Target, the DNA topology modulation protein FlaR from Bacillales: MIGIIPNKIHIIGSVGSGKTTLARNLSSKLSIPYYELDNVVWKRHKSGDIRRTDEERDEYLDKIIRSDRWIIEGAHNHIWVFKSFQNADLIIFLDTPYMKRIIRIIKRFFLQKMGFEKANYTPTIKMLIKMFEWNAGFEKQSKPMILNMLRQDDIKFLILKDNSSTSWKL

Starting nanobody (residues numbered sequentially along each chain): QVQLQESGGGLVEAGGSLRLSCLGSGLTVSKYTMGWFRQAPGKEREFVASISGGSGSTNYADSVKGRFTISRDNAKNTVYLQMSSLKPEDTAVYYCAGDVGPYSPVWGQGTQVTVSS

All structures and binding effects here are computed predictions, not experimental findings.

## Mutant 1

Do G35K, S52A, G54T and S104T together impair binding to FlaR?

Prediction: Yes, severely, and the starting design remains the baseline. The original residues only graze the target: Gly35 in CDR1 at Ile79, Ser52 and Gly54 in CDR2 at Asp58 and Glu55, and Ser104 in CDR3 at His78. The mutant has no reliable pose. A long, charged lysine may fit poorly beside the target's hydrophobic Ile79, but no edit is isolated.

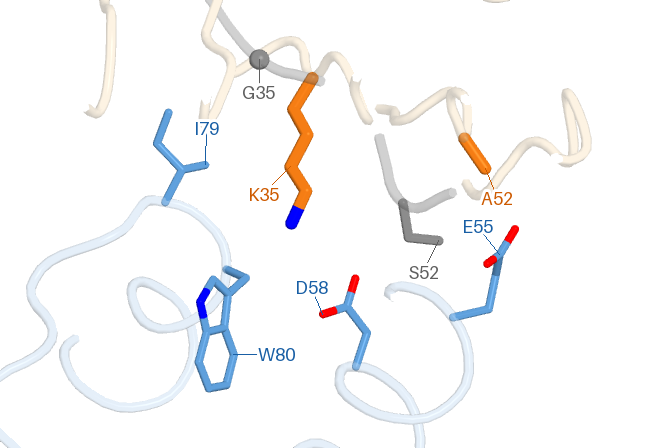
G35K and S52A near target Glu55, Asp58, Ile79 and Trp80, with old side chains gray, new ones orange and target residues blue. Here and below, any dashes link polar atoms that lie close in one sampled model; the text follows the consensus of the predictions, so the two can differ.

## Mutant 2

Would the T33H, G98W mutant outcompete the baseline for the target?

Prediction: No, it would plausibly lose by a wide margin. Thr33 in CDR1 hydrogen-bonds to the target's Arg57 and Asp58 and rests against Ile79 and Trp80, while Gly98 in CDR3 just reaches Ile79. No convincing complex emerges. Histidine may disturb the threonine's bonds, or tryptophan may need more room than glycine leaves.

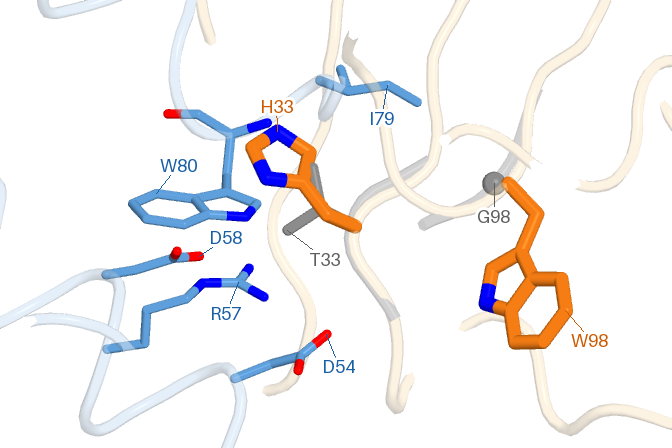
T33H and G98W, laid onto the earlier design's pose, with target Asp54, Arg57, Asp58, Ile79 and Trp80.

## Mutant 3

True or false: G53E with Y103L strengthens binding.

Prediction: False; binding gets much weaker, and the pose becomes uncertain. Gly53 in CDR2 lies near the target's Glu55 and Asp58, which could repel a glutamate. Tyr103 in CDR3 leans on the target's Trp134, and leucine lacks its broad aromatic face. Either change could account for the loss.

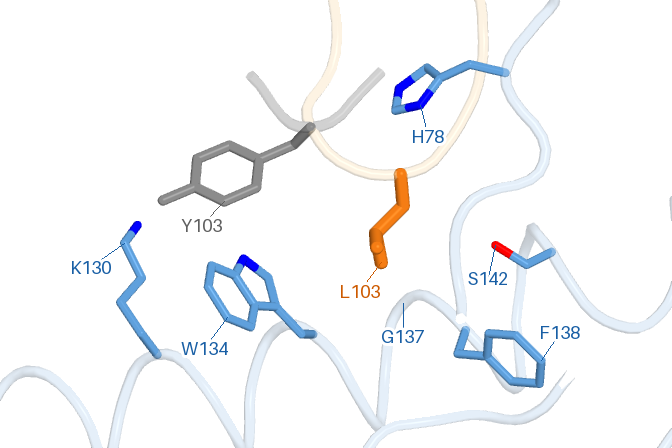
Y103L with target His78, Lys130, Trp134, Gly137, Phe138 and Ser142.

## Mutant 4

Do A97Q and P105L weaken binding?

Prediction: Yes, greatly. Both CDR3 positions face the target's Ile79, Ala97 lightly and Pro105 more closely. The mutant cannot be placed with confidence. Glutamine may crowd this nonpolar spot with a polar group, and replacing proline may loosen the loop.

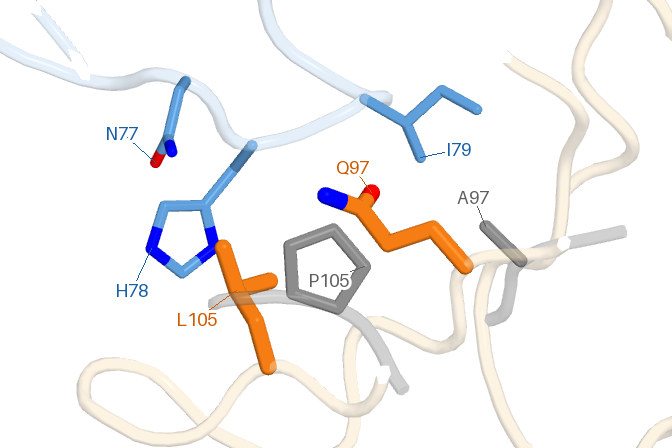
P105L and A97Q with target Asn77, His78 and Ile79.

## Mutant 5

Do T33D, S50Y, N59A and D99T bring about stronger binding than the baseline's?

Prediction: No, binding weakens sharply, leaving no dependable pose. Asp99 in CDR3 hydrogen-bonds to the target's His78 and to the backbone of Ile79 and Trp80, which threonine may be unable to match. In CDR2, alanine cannot keep Asn59's bond to target Gln86, and tyrosine adds bulk where Ser50 skims Ile79. T33D also puts an acid near the target's Asp58. These liabilities cannot be separated.

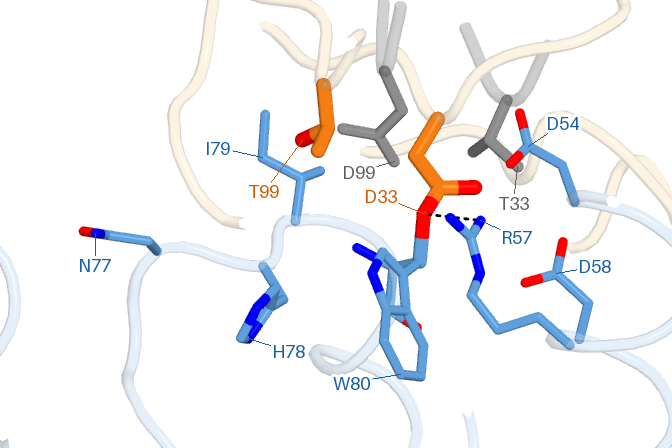
T33D and D99T with target Asp54, Arg57, Asp58, Asn77, His78, Ile79 and Trp80.

## Mutant 6

Do S52L and S55A impair binding?

Prediction: No, they improve it, and this mutant becomes the baseline. The two CDR2 serines hardly meet the target, whereas Leu52 lies against its Asp54, Glu55 and Asp58, and Ala55 against Glu55. The pose shifts. Thr33 trades its bond to target Asp58 for one to Asp54 and leaves Trp80, the Gly53 backbone bonds to Asp54, and Ala97 settles on Ile79. A closer fit to the acidic helix probably contributes.

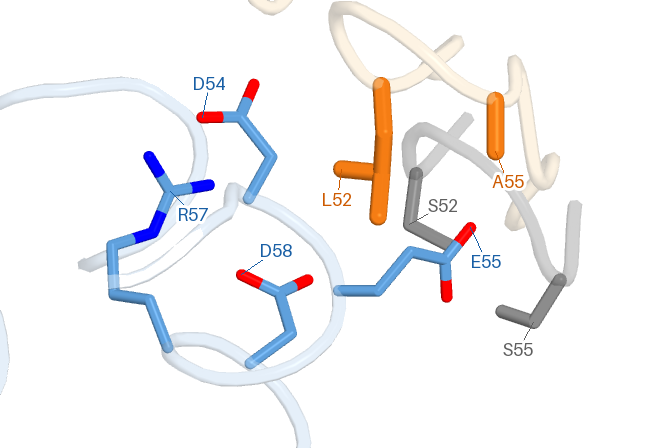
S52L and S55A with target Asp54, Glu55, Arg57 and Asp58.

## Mutant 7

Would the K31T, T33A mutant outcompete the baseline?

Prediction: No, it would plausibly fall far behind. In CDR1, Lys31 has no lasting target contact, while Thr33 bonds to the target's Asp54 and Arg57 and touches Ile79. The mutant finds no trustworthy pose. Alanine offers less surface and no hydroxyl, making T33A the likelier cause, though an indirect role for Lys31 remains possible.

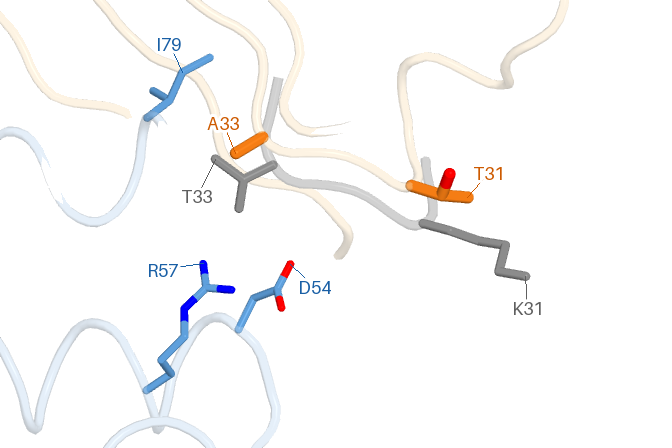
T33A and K31T with target Asp54, Arg57 and Ile79.

## Mutant 8

True or false: G53R with G101Y strengthens binding.

Prediction: True, binding improves, and both edits join the baseline. Where Gly53 offers only a backbone bond, Arg53 forms a salt bridge with the target's Asp54, despite the like charge of nearby Arg51. In CDR3, Tyr101 keeps the glycine's backbone bond to target His78 and adds contact with Gln141. The backbones of Pro102 and Tyr103 gain bonds to His78 and Asn77, and Ser104 meets Ser142. These gains apparently outweigh the loss of Thr33's hydrogen bonds and of Leu52's contact with Asp58.

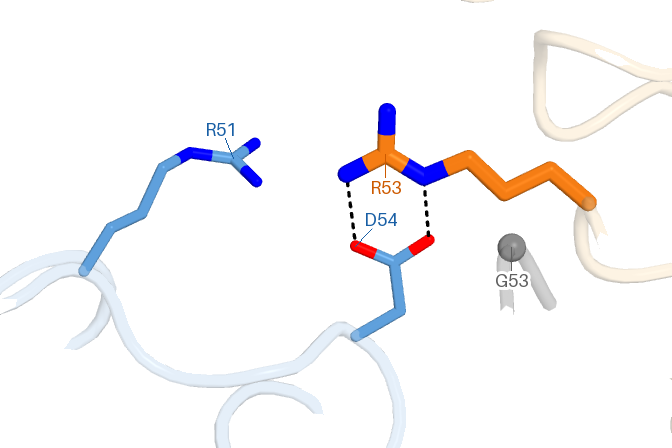
G53R with target Arg51 and Asp54.

## Mutant 9

Do T33Y and L52S weaken binding?

Prediction: No, binding looks about the same, so the baseline stands. Thr33 touches only the target's Ile79, whereas Tyr33 spans Asp54, Asp58, Ile79 and Trp80 and hydrogen-bonds to Asp58. Ser52 exchanges leucine's packing on Glu55 for a hydrogen bond and touches Asp54. Elsewhere, Ser57 bonds to Glu55 and the Arg53 backbone to Asp54. However, Arg53 nears the target's positive Arg57, and Tyr103 loses a backbone bond to Asn77, so gains and costs may cancel.

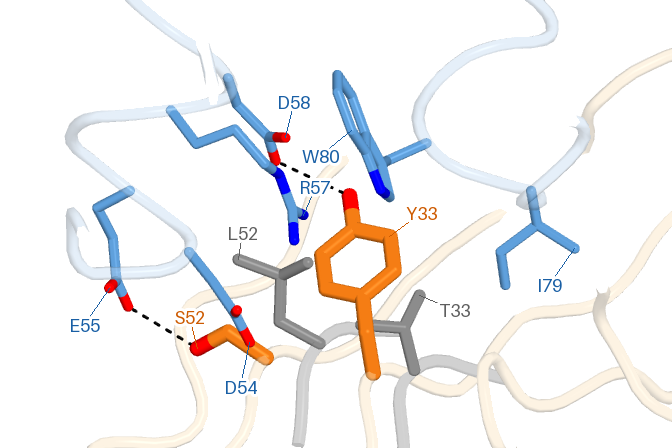
T33Y and L52S with target Asp54, Glu55, Arg57, Asp58, Ile79 and Trp80.

## Mutant 10

Do R53N, S57Y, D99V and P102K bring about stronger binding than the baseline's?

Prediction: No, binding is far weaker, with no credible pose. Asparagine cannot keep Arg53's salt bridge to target Asp54, nor valine Asp99's bond to the Ile79 backbone. Tyrosine adds bulk where Ser57 in CDR2 brushes the target's Glu55, and lysine may relax the turn where Pro102's backbone bonds to His78. Any of these could contribute.

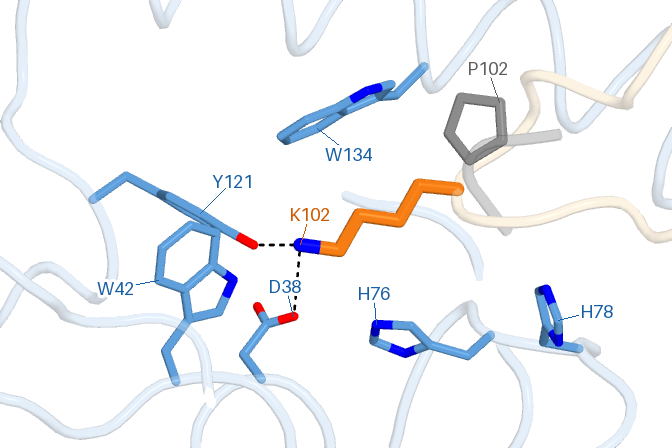
P102K with target Asp38, Trp42, His76, His78, Tyr121 and Trp134.

## Mutant 11

Do R53E, Y101K, Y103F and S104I impair binding?

Prediction: Yes, heavily, although many contacts survive. Phe103 still lies against the target's Ala75, His76 and Trp134, and Ile104 keeps serine's contacts with His78, Gln141 and Ser142. Lys101 retains its backbone bond to His78 but loses Gln141, while Pro105 leaves Asn77 and Thr33 regains a bond to Asp54. The clearest liability is Glu53, which replaces the salt bridge to target Asp54 with like charges side by side. That repulsion plausibly explains part of the drop.

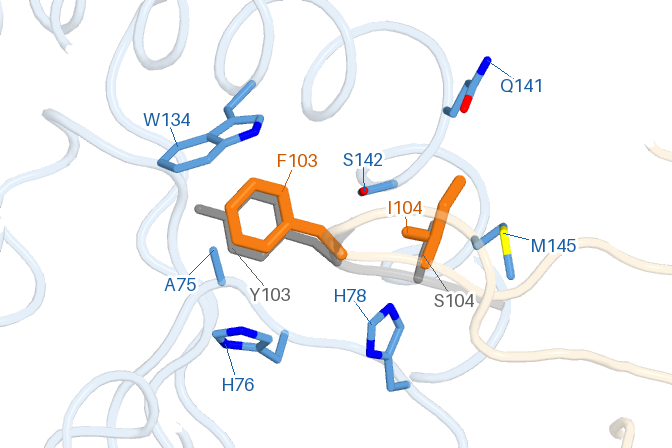
Y103F and S104I with target Ala75, His76, His78, Trp134, Gln141, Ser142 and Met145.

## Mutant 12

Would the S50Y, D99Y mutant outcompete the baseline?

Prediction: No, it would plausibly lose badly. Ser50 skims the target's Ile79, while Asp99 nestles against His78 and Ile79 and accepts a hydrogen bond from the latter's backbone. The mutant has no well-defined pose. Two large rings may overfill this area, and tyrosine is unlikely to reproduce the short aspartate's bonding geometry.

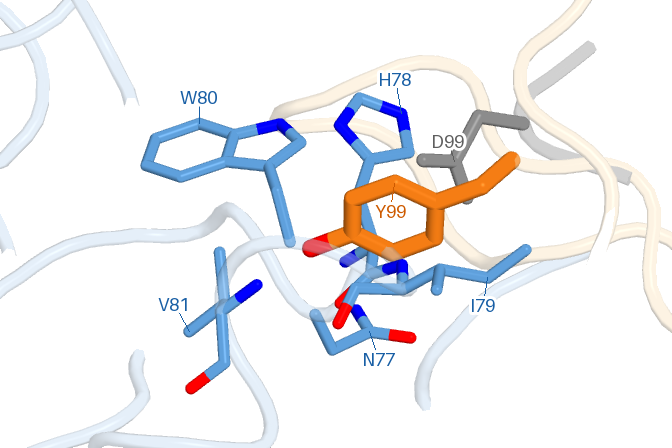
D99Y, laid onto the earlier design's pose, with target Asn77, His78, Ile79, Trp80 and Val81.

## Mutant 13

True or false: L52R with P105I strengthens binding.

Prediction: False; binding gets weaker. Arg52 keeps leucine's contact with the target's Glu55, reaches Asp54 and forms a salt bridge with Asp58. Ile105 keeps proline's contacts with target Asn77 and His78, adding Ile79 and a backbone bond to Asn77. Meanwhile, Thr33 leaves Ile79 and Tyr103 loses a backbone bond to Asn77. The contacts do not clearly explain the decline, though proline's rigidity may matter.

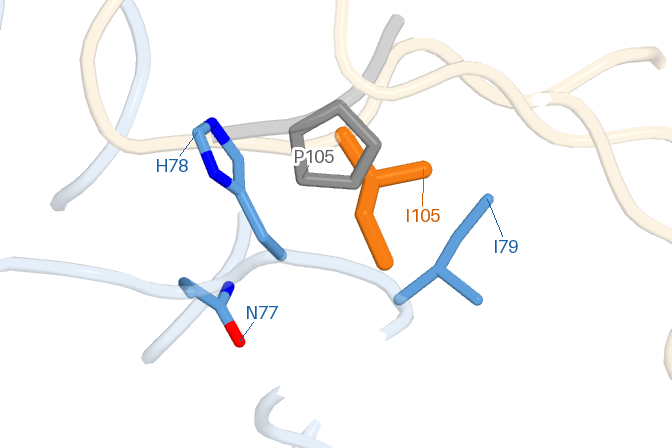
P105I with target Asn77, His78 and Ile79.

## Mutant 14

Do D99S and Y103D weaken binding?

Prediction: Yes, drastically, and no pose is convincing. Serine lacks the charge and reach of Asp99, which bonds to the target's Ile79 backbone. Tyr103 covers target Ala75, His76 and Trp134, a surface probably ill suited to a small, charged aspartate. Every replacement of Asp99 so far accompanies a large predicted loss, though always alongside other edits.

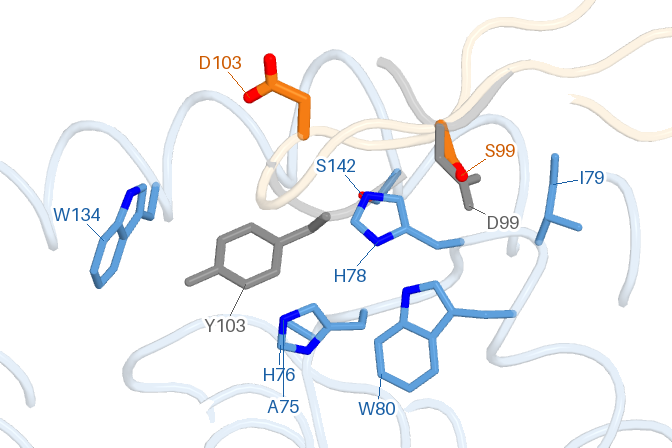
Y103D and D99S, laid onto the earlier design's pose, with target Ala75, His76, His78, Ile79, Trp80, Trp134 and Ser142.

## Mutant 15

Do T33Y, L52S, S57G and S104G bring about stronger binding than the baseline's?

Prediction: Yes, stronger binding results, and this mutant becomes the baseline. Tyr33 again spans the target's Asp54, Asp58, Ile79 and Trp80, and Ser52 touches Asp54. Gly57 bonds through its backbone to Glu55, which Ser57 only brushes. Gly104 gives up serine's contacts with Gln141 and Ser142 and its bond to His78.

The pose shifts, bringing framework Arg45 onto target Phe82 and framework Phe47 to Lys83 and Gln86. Tyr101 leaves Gln141, and Tyr103 leaves Ala75 and His76. Since T33Y and L52S alone are neutral in mutant 9, one or both glycines appear to make the difference, perhaps by letting the binder reseat.

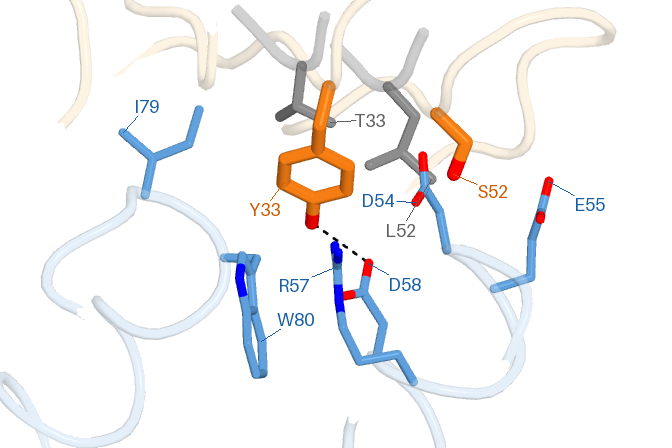
T33Y and L52S with target Asp54, Glu55, Arg57, Asp58, Ile79 and Trp80.

## Mutant 16

Do R53Y and Y101F impair binding?

Prediction: Yes, binding is impaired, and the baseline is kept. Tyr53 touches the target's Asp54 and preserves the backbone bond to it, but cannot form arginine's salt bridge. Phe101 keeps tyrosine's backbone bond to target His78. The lost salt bridge is the likelier cause, even though repulsion from the target's Arg51 and Arg57 disappears with it.

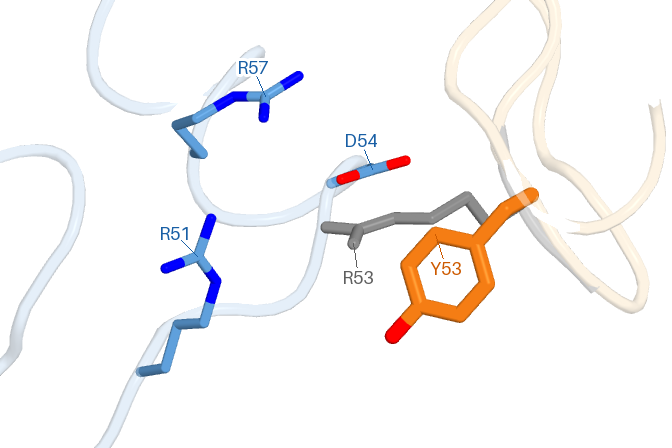
R53Y with target Arg51, Asp54 and Arg57.

## What FlaR wants from a binder

The best design is mutant 15, predicted to bind far better than the start through a confidently modelled interface. It carries T33Y, G53R, S55A, S57G, G101Y and S104G, with position 52 back to serine.

Final sequence: QVQLQESGGGLVEAGGSLRLSCLGSGLTVSKYYMGWFRQAPGKEREFVASISRGAGGTNYADSVKGRFTISRDNAKNTVYLQMSSLKPEDTAVYYCAGDVYPYGPVWGQGTQVTVSS

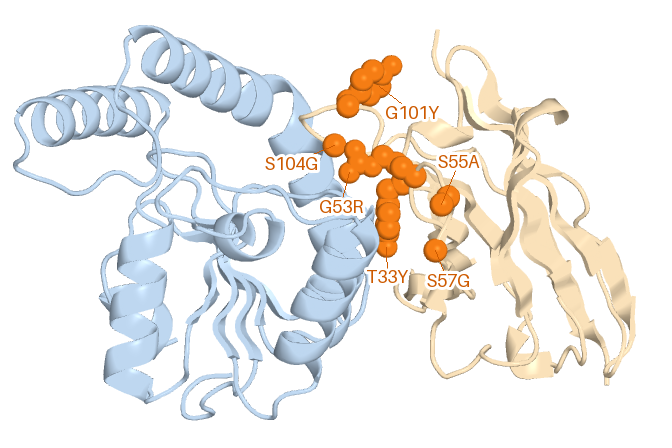
The final complex, with the target pale blue, the binder pale orange and side chains that differ from the start as orange spheres.

The predictions favor a binder that surrounds the target's Ile79 with compact Ala97 and Pro105 and aromatic Tyr33, Phe37 and Trp107. They favor aspartate at 99 to bond to the backbone of target Ile79 and Trp80, while the backbone at 101 and 102 holds His78. An aromatic residue at 103 suits the target's Trp134, and framework Phe37, Arg45 and Phe47 cover its Phe82 and Lys83.

At the target's acidic helix, the predictions favor arginine at 53 to pair with Asp54 and tyrosine at 33 to reach Asp58, in combination with small residues at 52, 55, 57 and 104. They disfavor an acid at 53, replacing Asp99 or Pro105, a nonaromatic residue at 103, and added bulk at 35, 50, 97 or 98 beside the target's Ile79. Because every mutant combines edits, these preferences for individual positions remain inferences.